Student: The target is a TetR family transcriptional regulator from Sporolactobacillus.

Target sequence: MEKKLTRAEEYKRTQQKIIQIANQLFMKNGYNAVSTRKIAKECGLTQPALYHHFRDKESIYLAVIYHITADIRQEFSRLKDHNLYDPPKVILNNMLLILIEKHPTNIMMMIQDILNELDKKNQYILYELWQQTYLSPFKELFAEWAKHGLIREHLDIDAAARFCLSSIVPLTSKHSVTAKESSLSDRLNATIDFLLYGLLK

Starting minibinder: SSAEDYTPEELDEPWDRLAAHAKRALRLARAMLASDSDDSDEVLAQIAGEAAAVAKEDNPYTQMFVDIIKFIAPYLPILLDKKRAAQ

Tutor: Every structure and binding effect we discuss is computed rather than measured.

Student: Can K70L, in the binder's third helix, be regarded as beneficial for engaging the target?

Tutor: No, it is predicted to be inconsequential. Lys70 only grazes the target's Ser166, and leucine finds no stable partner. The binder shifts, trading some contacts for others, and the starting design stays.

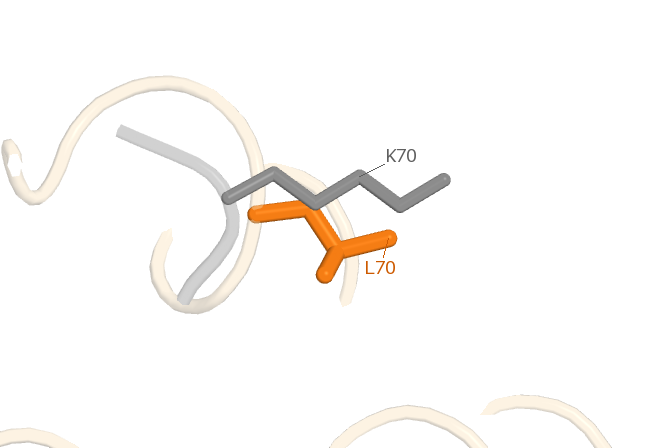
K70L, with no target residue near enough to draw; close-ups show old side chains in gray, new ones in orange and target residues in blue. Only one of the repeated predictions is pictured each time, with dashes for its possible hydrogen bonds; a bond that most other predictions lack is treated as absent in the text.

Student: In the model, do L26Y and P74V together tighten or loosen the complex?

Tutor: They tighten the modelled complex, and both carry forward. In the first helix, Leu26 rests against the target's Ile111 and Gln112; tyrosine lies against Met108 and Gln112 and hydrogen-bonds to the latter. In the third helix, Pro74 meets the target's Pro170, whereas valine meets Ser166 and Val169. The new hydrogen bond may help, as may removing a proline from a helix, but we cannot credit either substitution alone.

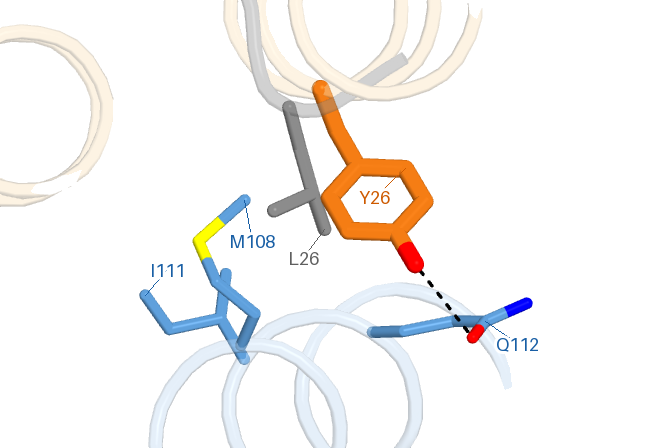
L26Y beside the target's Met108, Ile111 and Gln112.

Student: Would you keep or drop an L18Q variant?

Tutor: Keep it; predicted binding improves, making it the best design so far. Neither leucine nor glutamine at this first-helix position holds a contact with the target, so the effect is presumably indirect. The binder resettles, bringing its Lys23, Ala29 and Phe71 against the target's Leu115, Met108 and Trp130, respectively, while losing contacts elsewhere. Why glutamine prompts this is unclear.

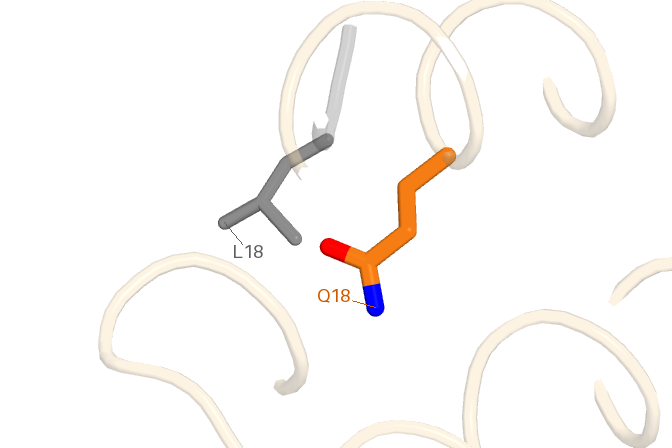
L18Q, with no target residue close enough to show.

Student: I'm tempted to drop D81Y from the panel. Would I miss a better binder?

Tutor: No, it is expected to bind about the same, so Asp81 stays. This third-helix aspartate forms a salt bridge with the target's Arg187, while tyrosine leans on Leu184 instead. A nonpolar contact may roughly compensate for the lost charge pair.

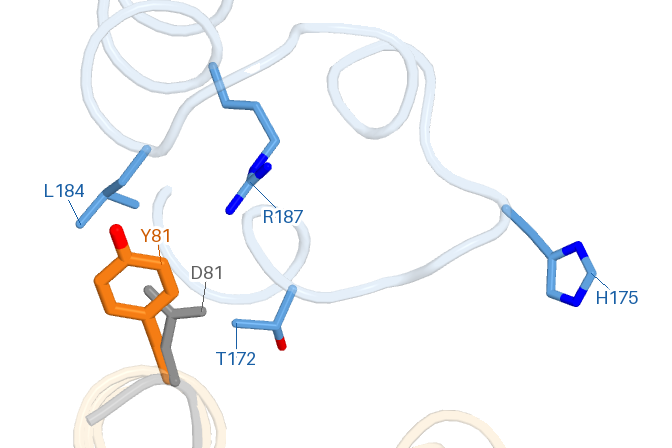
D81Y among the target's Thr172, His175, Leu184 and Arg187.

Student: Can D41S with M64F be considered beneficial?

Tutor: No, the pair is predicted to be detrimental, and we leave it behind. Asp41, in the second helix, brushes the target's Ser173, and serine loses that touch. Met64, in the third, lies against the target's Tyr124 and Tyr127; phenylalanine meets Gln123 and Tyr127, and the binder moves. A rigid ring may fit here less well than flexible methionine, though either substitution could be responsible.

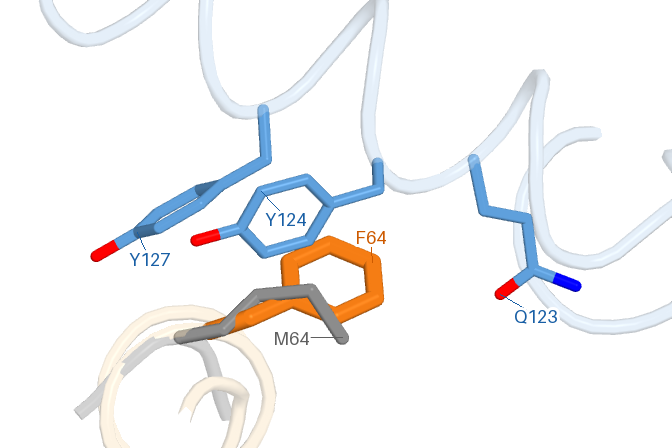
M64F beside the target's Gln123, Tyr124 and Tyr127.

Student: Does D12Q tighten or loosen the computed complex?

Tutor: It loosens the computed complex, so Asp12 stays. In the best design so far, this first-helix aspartate has no lasting target contact, and glutamine only skims the target's Lys120. The binder shifts, and its Lys23, Ala29 and Phe71 come away from the target's Leu115, Met108 and Tyr134. Losing a negative charge near lysine might matter, but the local contacts don't explain the decline.

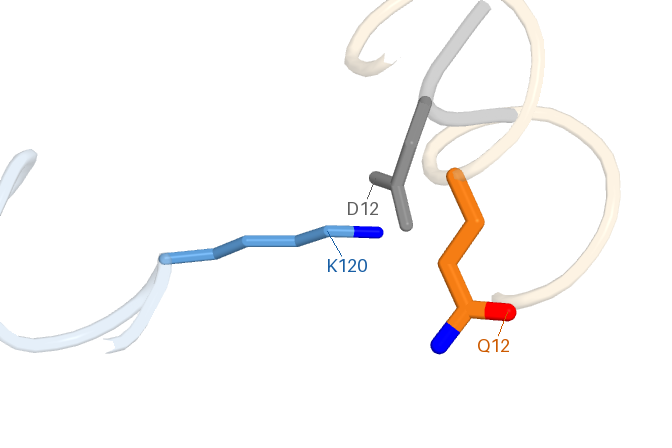
D12Q near the target's Lys120.

Student: And D12Y: keep it or drop it?

Tutor: Drop it; predicted binding suffers. Tyrosine does settle against the target's Lys120, where aspartate has no steady hold, but the binder shifts and loses the same contacts as with glutamine. I infer that the overall placement matters more than the added contact.

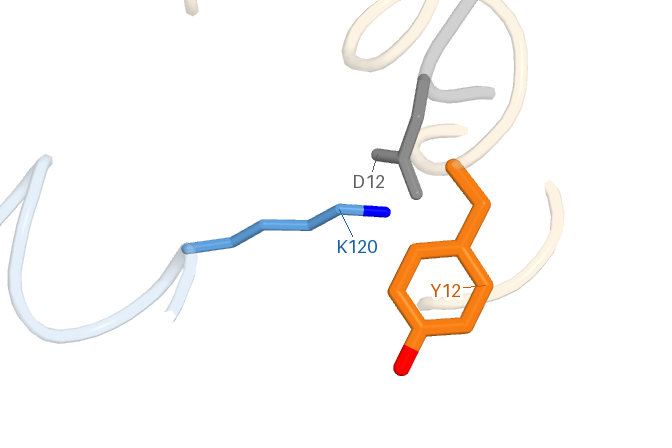
D12Y near the target's Lys120.

Student: If I leave out Y26I, do I miss a better binder?

Tutor: Yes, keep it; it is predicted to bind better and becomes the best design so far. Isoleucine gives up tyrosine's hydrogen bond to the target's Gln112 but still lies against Met108 and Gln112, and adds Ile111. One turn along, the binder's Arg30 now rests on the target's Met108, Met109 and Gln112. A compact hydrophobic side chain seems to fit this largely nonpolar patch and leave room for its neighbor.

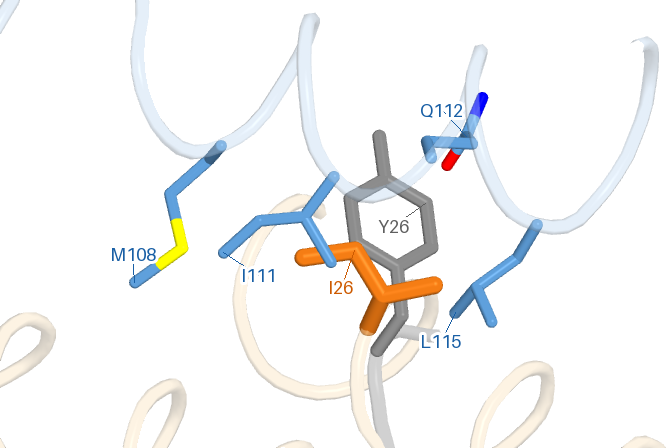
Y26I among the target's Met108, Ile111, Gln112 and Leu115.

Student: Is K82M beneficial for engaging the target?

Tutor: No, the prediction makes it inconsequential, and we retain lysine. Near the end of the third helix, Lys82 hydrogen-bonds to the target's His103 and the backbone of Ile100. Methionine simply rests against His103. Those bonds may be worth little because water can satisfy the same groups.

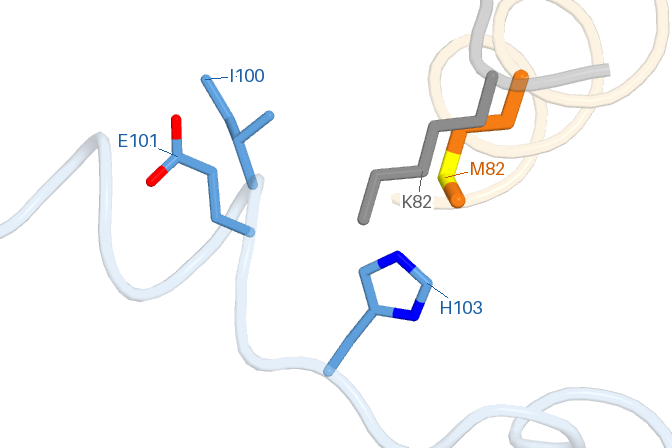
K82M beside the target's Ile100, Glu101 and His103.

Student: Does the model tighten or loosen the complex with D16E?

Tutor: Neither; modelled binding is essentially unchanged, so Asp16 remains. From the first helix it forms a salt bridge with the target's Lys120, which the longer glutamate fails to maintain. Preserving a charge need not preserve its pairing, though this pairing appears dispensable.

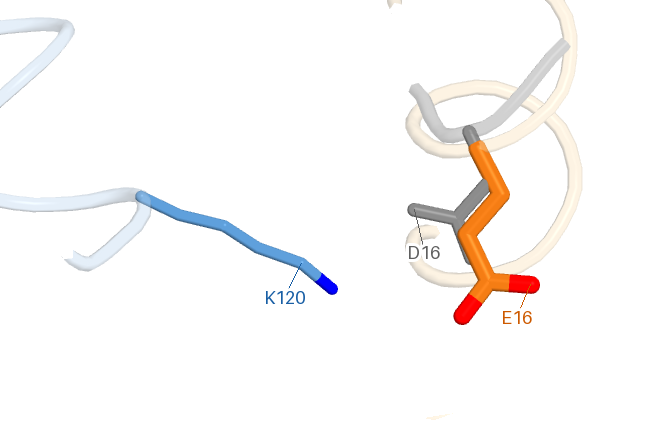
D16E near the target's Lys120.

Student: Would you keep or drop D41F combined with Y61Q?

Tutor: Either way; predicted binding hardly moves, and we carry neither forward. Asp41 now hydrogen-bonds to Ser173 and His175 in a target loop, whereas phenylalanine lies against His175. In the third helix, Tyr61 rests on the target's Tyr124, which glutamine barely reaches. The binder's salt bridges to Lys120 also go, while its Phe65 gains the target's Leu115. Gains and losses may cancel.

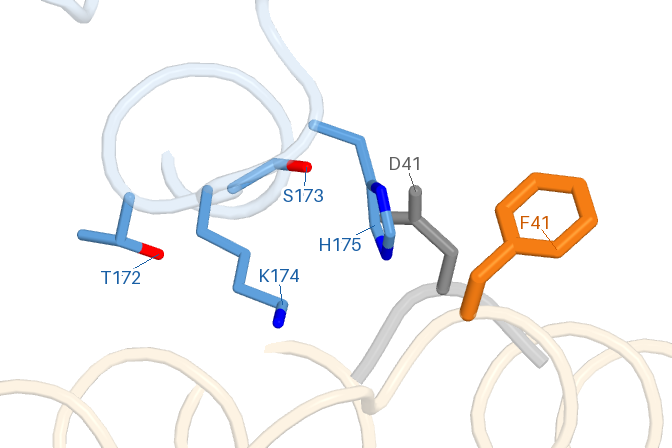
D41F beside the target's Thr172, Ser173, Lys174 and His175.

Student: I'm inclined to discard V66M with Y75F. Would that cost me a better binder?

Tutor: No, expected binding is about the same, so neither is adopted. Both sit in the third helix, where neither valine nor methionine at 66 engages the target. Phe75 keeps tyrosine's contacts with the target's Leu99, His103 and Ile107, but lacks the hydroxyl that bonds to Leu99's backbone. That bond looks optional.

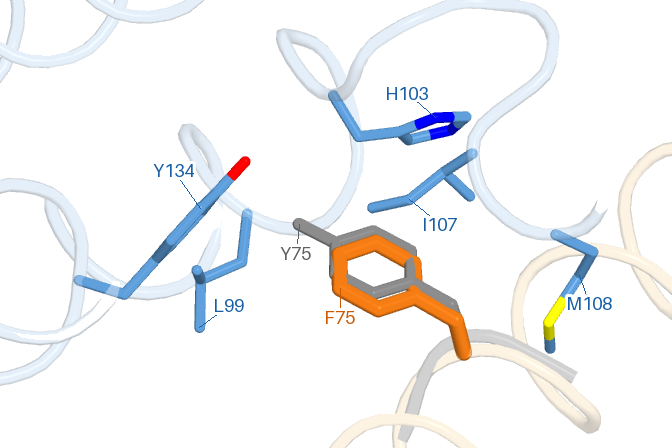
Y75F among the target's Leu99, His103, Ile107, Met108 and Tyr134.

Student: Can Y61N be counted as beneficial?

Tutor: No, it is inconsequential in the prediction, and Tyr61 stays. The smaller asparagine loses tyrosine's contact with the target's Tyr124, and the binder's Asp16 lets go of Lys120. Together with the glutamine variant, this suggests the ring at 61 contributes little.

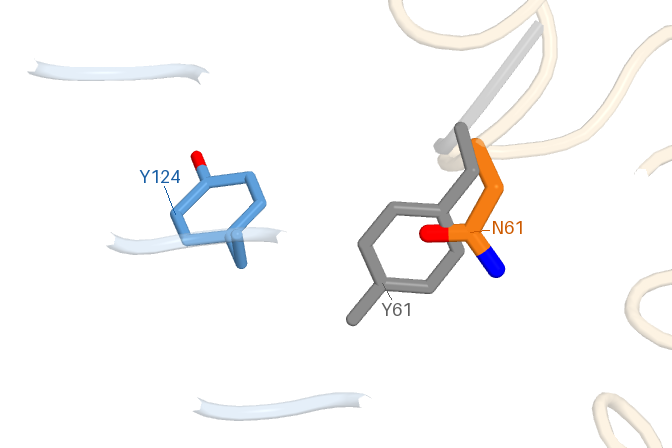
Y61N near the target's Tyr124.

Student: Do R30T and L44R tighten or loosen the modelled complex?

Tutor: Neither; predicted binding holds level, and we pass over the pair. Arg30 extends across the target's Met108, Met109 and Gln112, while threonine only brushes Met108 and Gln112. In the second helix, Leu44 grazes the target's Val169 and Thr172, and arginine instead hydrogen-bonds to Ser173. One change could offset the other, or Arg30 may matter less than its contacts suggest.

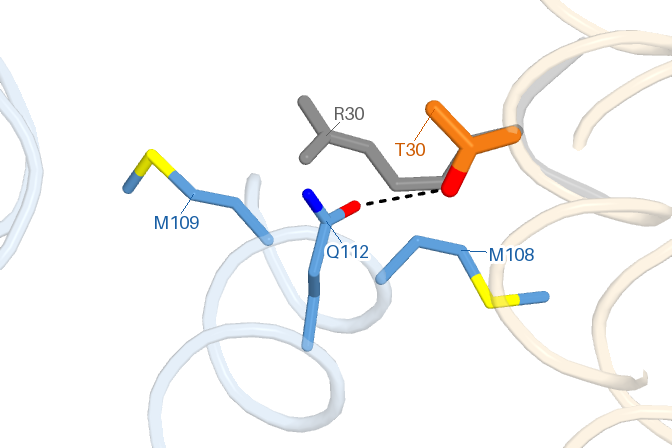
R30T beside the target's Met108, Met109 and Gln112.

Student: What about W15G: keep or drop?

Tutor: Either way; computed binding stays about level, and we retain Trp15. In the first helix, its large ring lies against the target's Lys120 and Gln123, while glycine scarcely touches Lys120. The binder's Ile26 and Phe65 gain contact with the target's Leu115, which may compensate. Glycine generally destabilizes helices, though, so this is no recommendation for it.

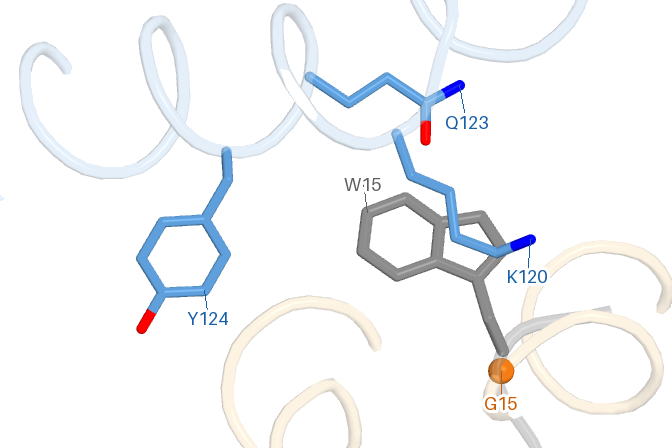
W15G near the target's Lys120, Gln123 and Tyr124.

Student: Would dropping Y75F with P77S mean missing a better binder?

Tutor: No, the predicted binding is similar, so the best design so far stands. Phe75 again keeps the ring contacts without the bond to the target's Leu99. Further along that helix, serine touches the target's Thr172 just as Pro77 does. The binder's Asp81 gains a salt bridge to the target's Arg187, with no evident net benefit.

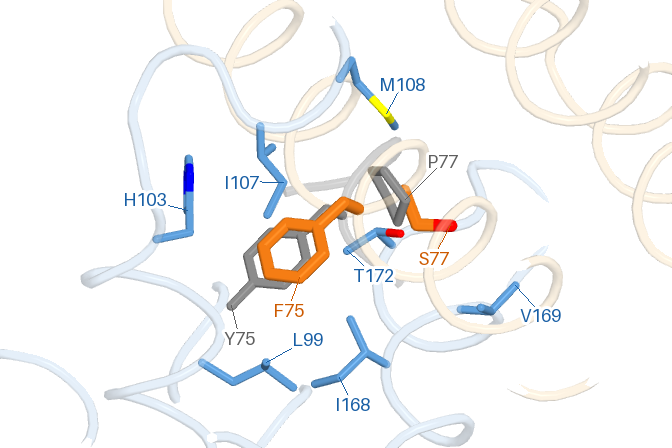
Y75F and P77S with the target's Leu99, His103, Ile107, Met108, Ile168, Val169 and Thr172.

Student: Can D12S with K23R be regarded as beneficial?

Tutor: No, they are predicted to be inconsequential, and neither carries forward. Asp12 now has a salt bridge to the target's Lys120, which serine loses. In the same helix, Lys23 rests against the target's Leu115, while arginine hydrogen-bonds to Leu115's backbone and to Asn116. Those bonds might repay the loss, or serine may simply be tolerated in this version of the binder.

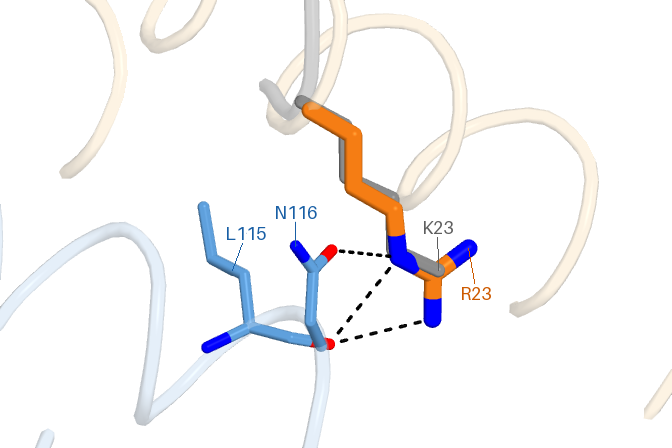
K23R beside the target's Leu115 and Asn116.

Student: In the model, does Y75R tighten or loosen the complex?

Tutor: Neither; the modelled complex is about as tight, and Tyr75 stays. Arginine preserves the hydrogen bond to the backbone of the target's Leu99 and the contact with His103, but no longer nestles against Leu99 and Ile107. Apparently a ring is not essential here either.

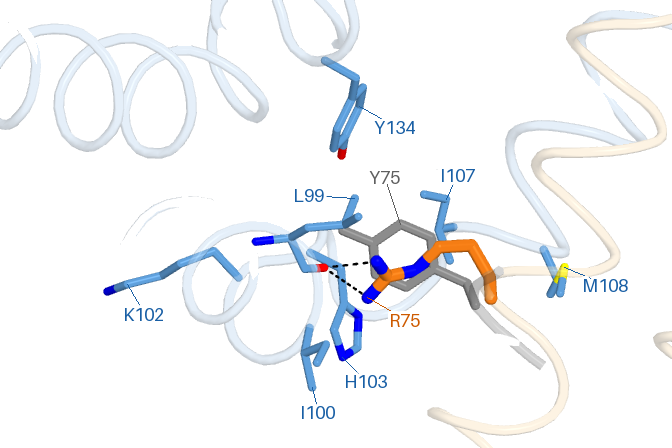
Y75R among the target's Leu99, Ile100, Lys102, His103, Ile107, Met108 and Tyr134.

Student: Which design comes out best overall?

Tutor: The one from the Y26I round, which differs from the start by L18Q, L26I and P74V. It is predicted to bind far better than the starting design, with a confidently modelled interface.

Final sequence: SSAEDYTPEELDEPWDRQAAHAKRAIRLARAMLASDSDDSDEVLAQIAGEAAAVAKEDNPYTQMFVDIIKFIAVYLPILLDKKRAAQ

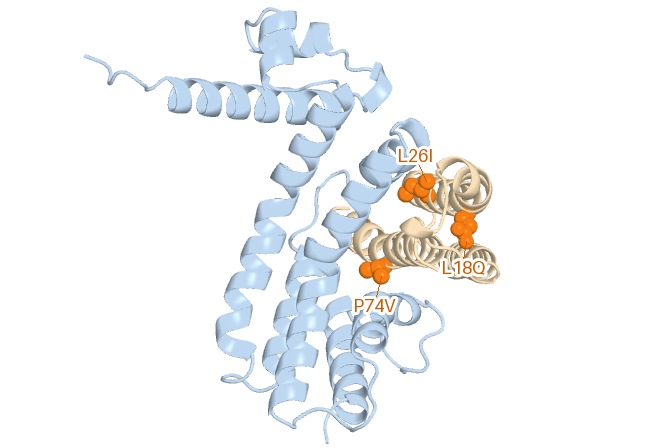
The final complex, with the target in pale blue, the binder in pale orange and side chains that differ from the start as orange spheres.

Student: What does this target want from a binder?

Tutor: The predictions favor nonpolar contact from the first and third helices along the target's Ile107, Met108, Ile111 and Leu115. The clearest preference is for compact, hydrophobic isoleucine over tyrosine at binder position 26. They also favor glutamine over leucine at 18, away from the target, and Val74, which ends up against the target's Ile168, although its contribution is never isolated.

The binder's Ala29, Leu33, Ile68, Ile72 and Leu79 cover the same nonpolar stretch. Its Phe71 meets the target's Ile107, Trp130 and Tyr134, and its Asp67 bonds to Tyr127 and pairs with Arg162. None of these is varied, so the case for hydrophobic side chains there and an acid at 67 rests on modelled contacts alone.

Binder positions 15, 16, 61, 70, 75, 81 and 82 tolerate the replacements tried, and new hydrogen bonds or salt bridges do not reliably improve predicted binding. The predictions argue against glutamine or tyrosine at 12, and against combining Ser41 with Phe64. All of those variants shift the binder and pull its Ala29 and Phe71 away from the target's Met108 and Tyr134, which suggests preserving that seating when adding contacts elsewhere.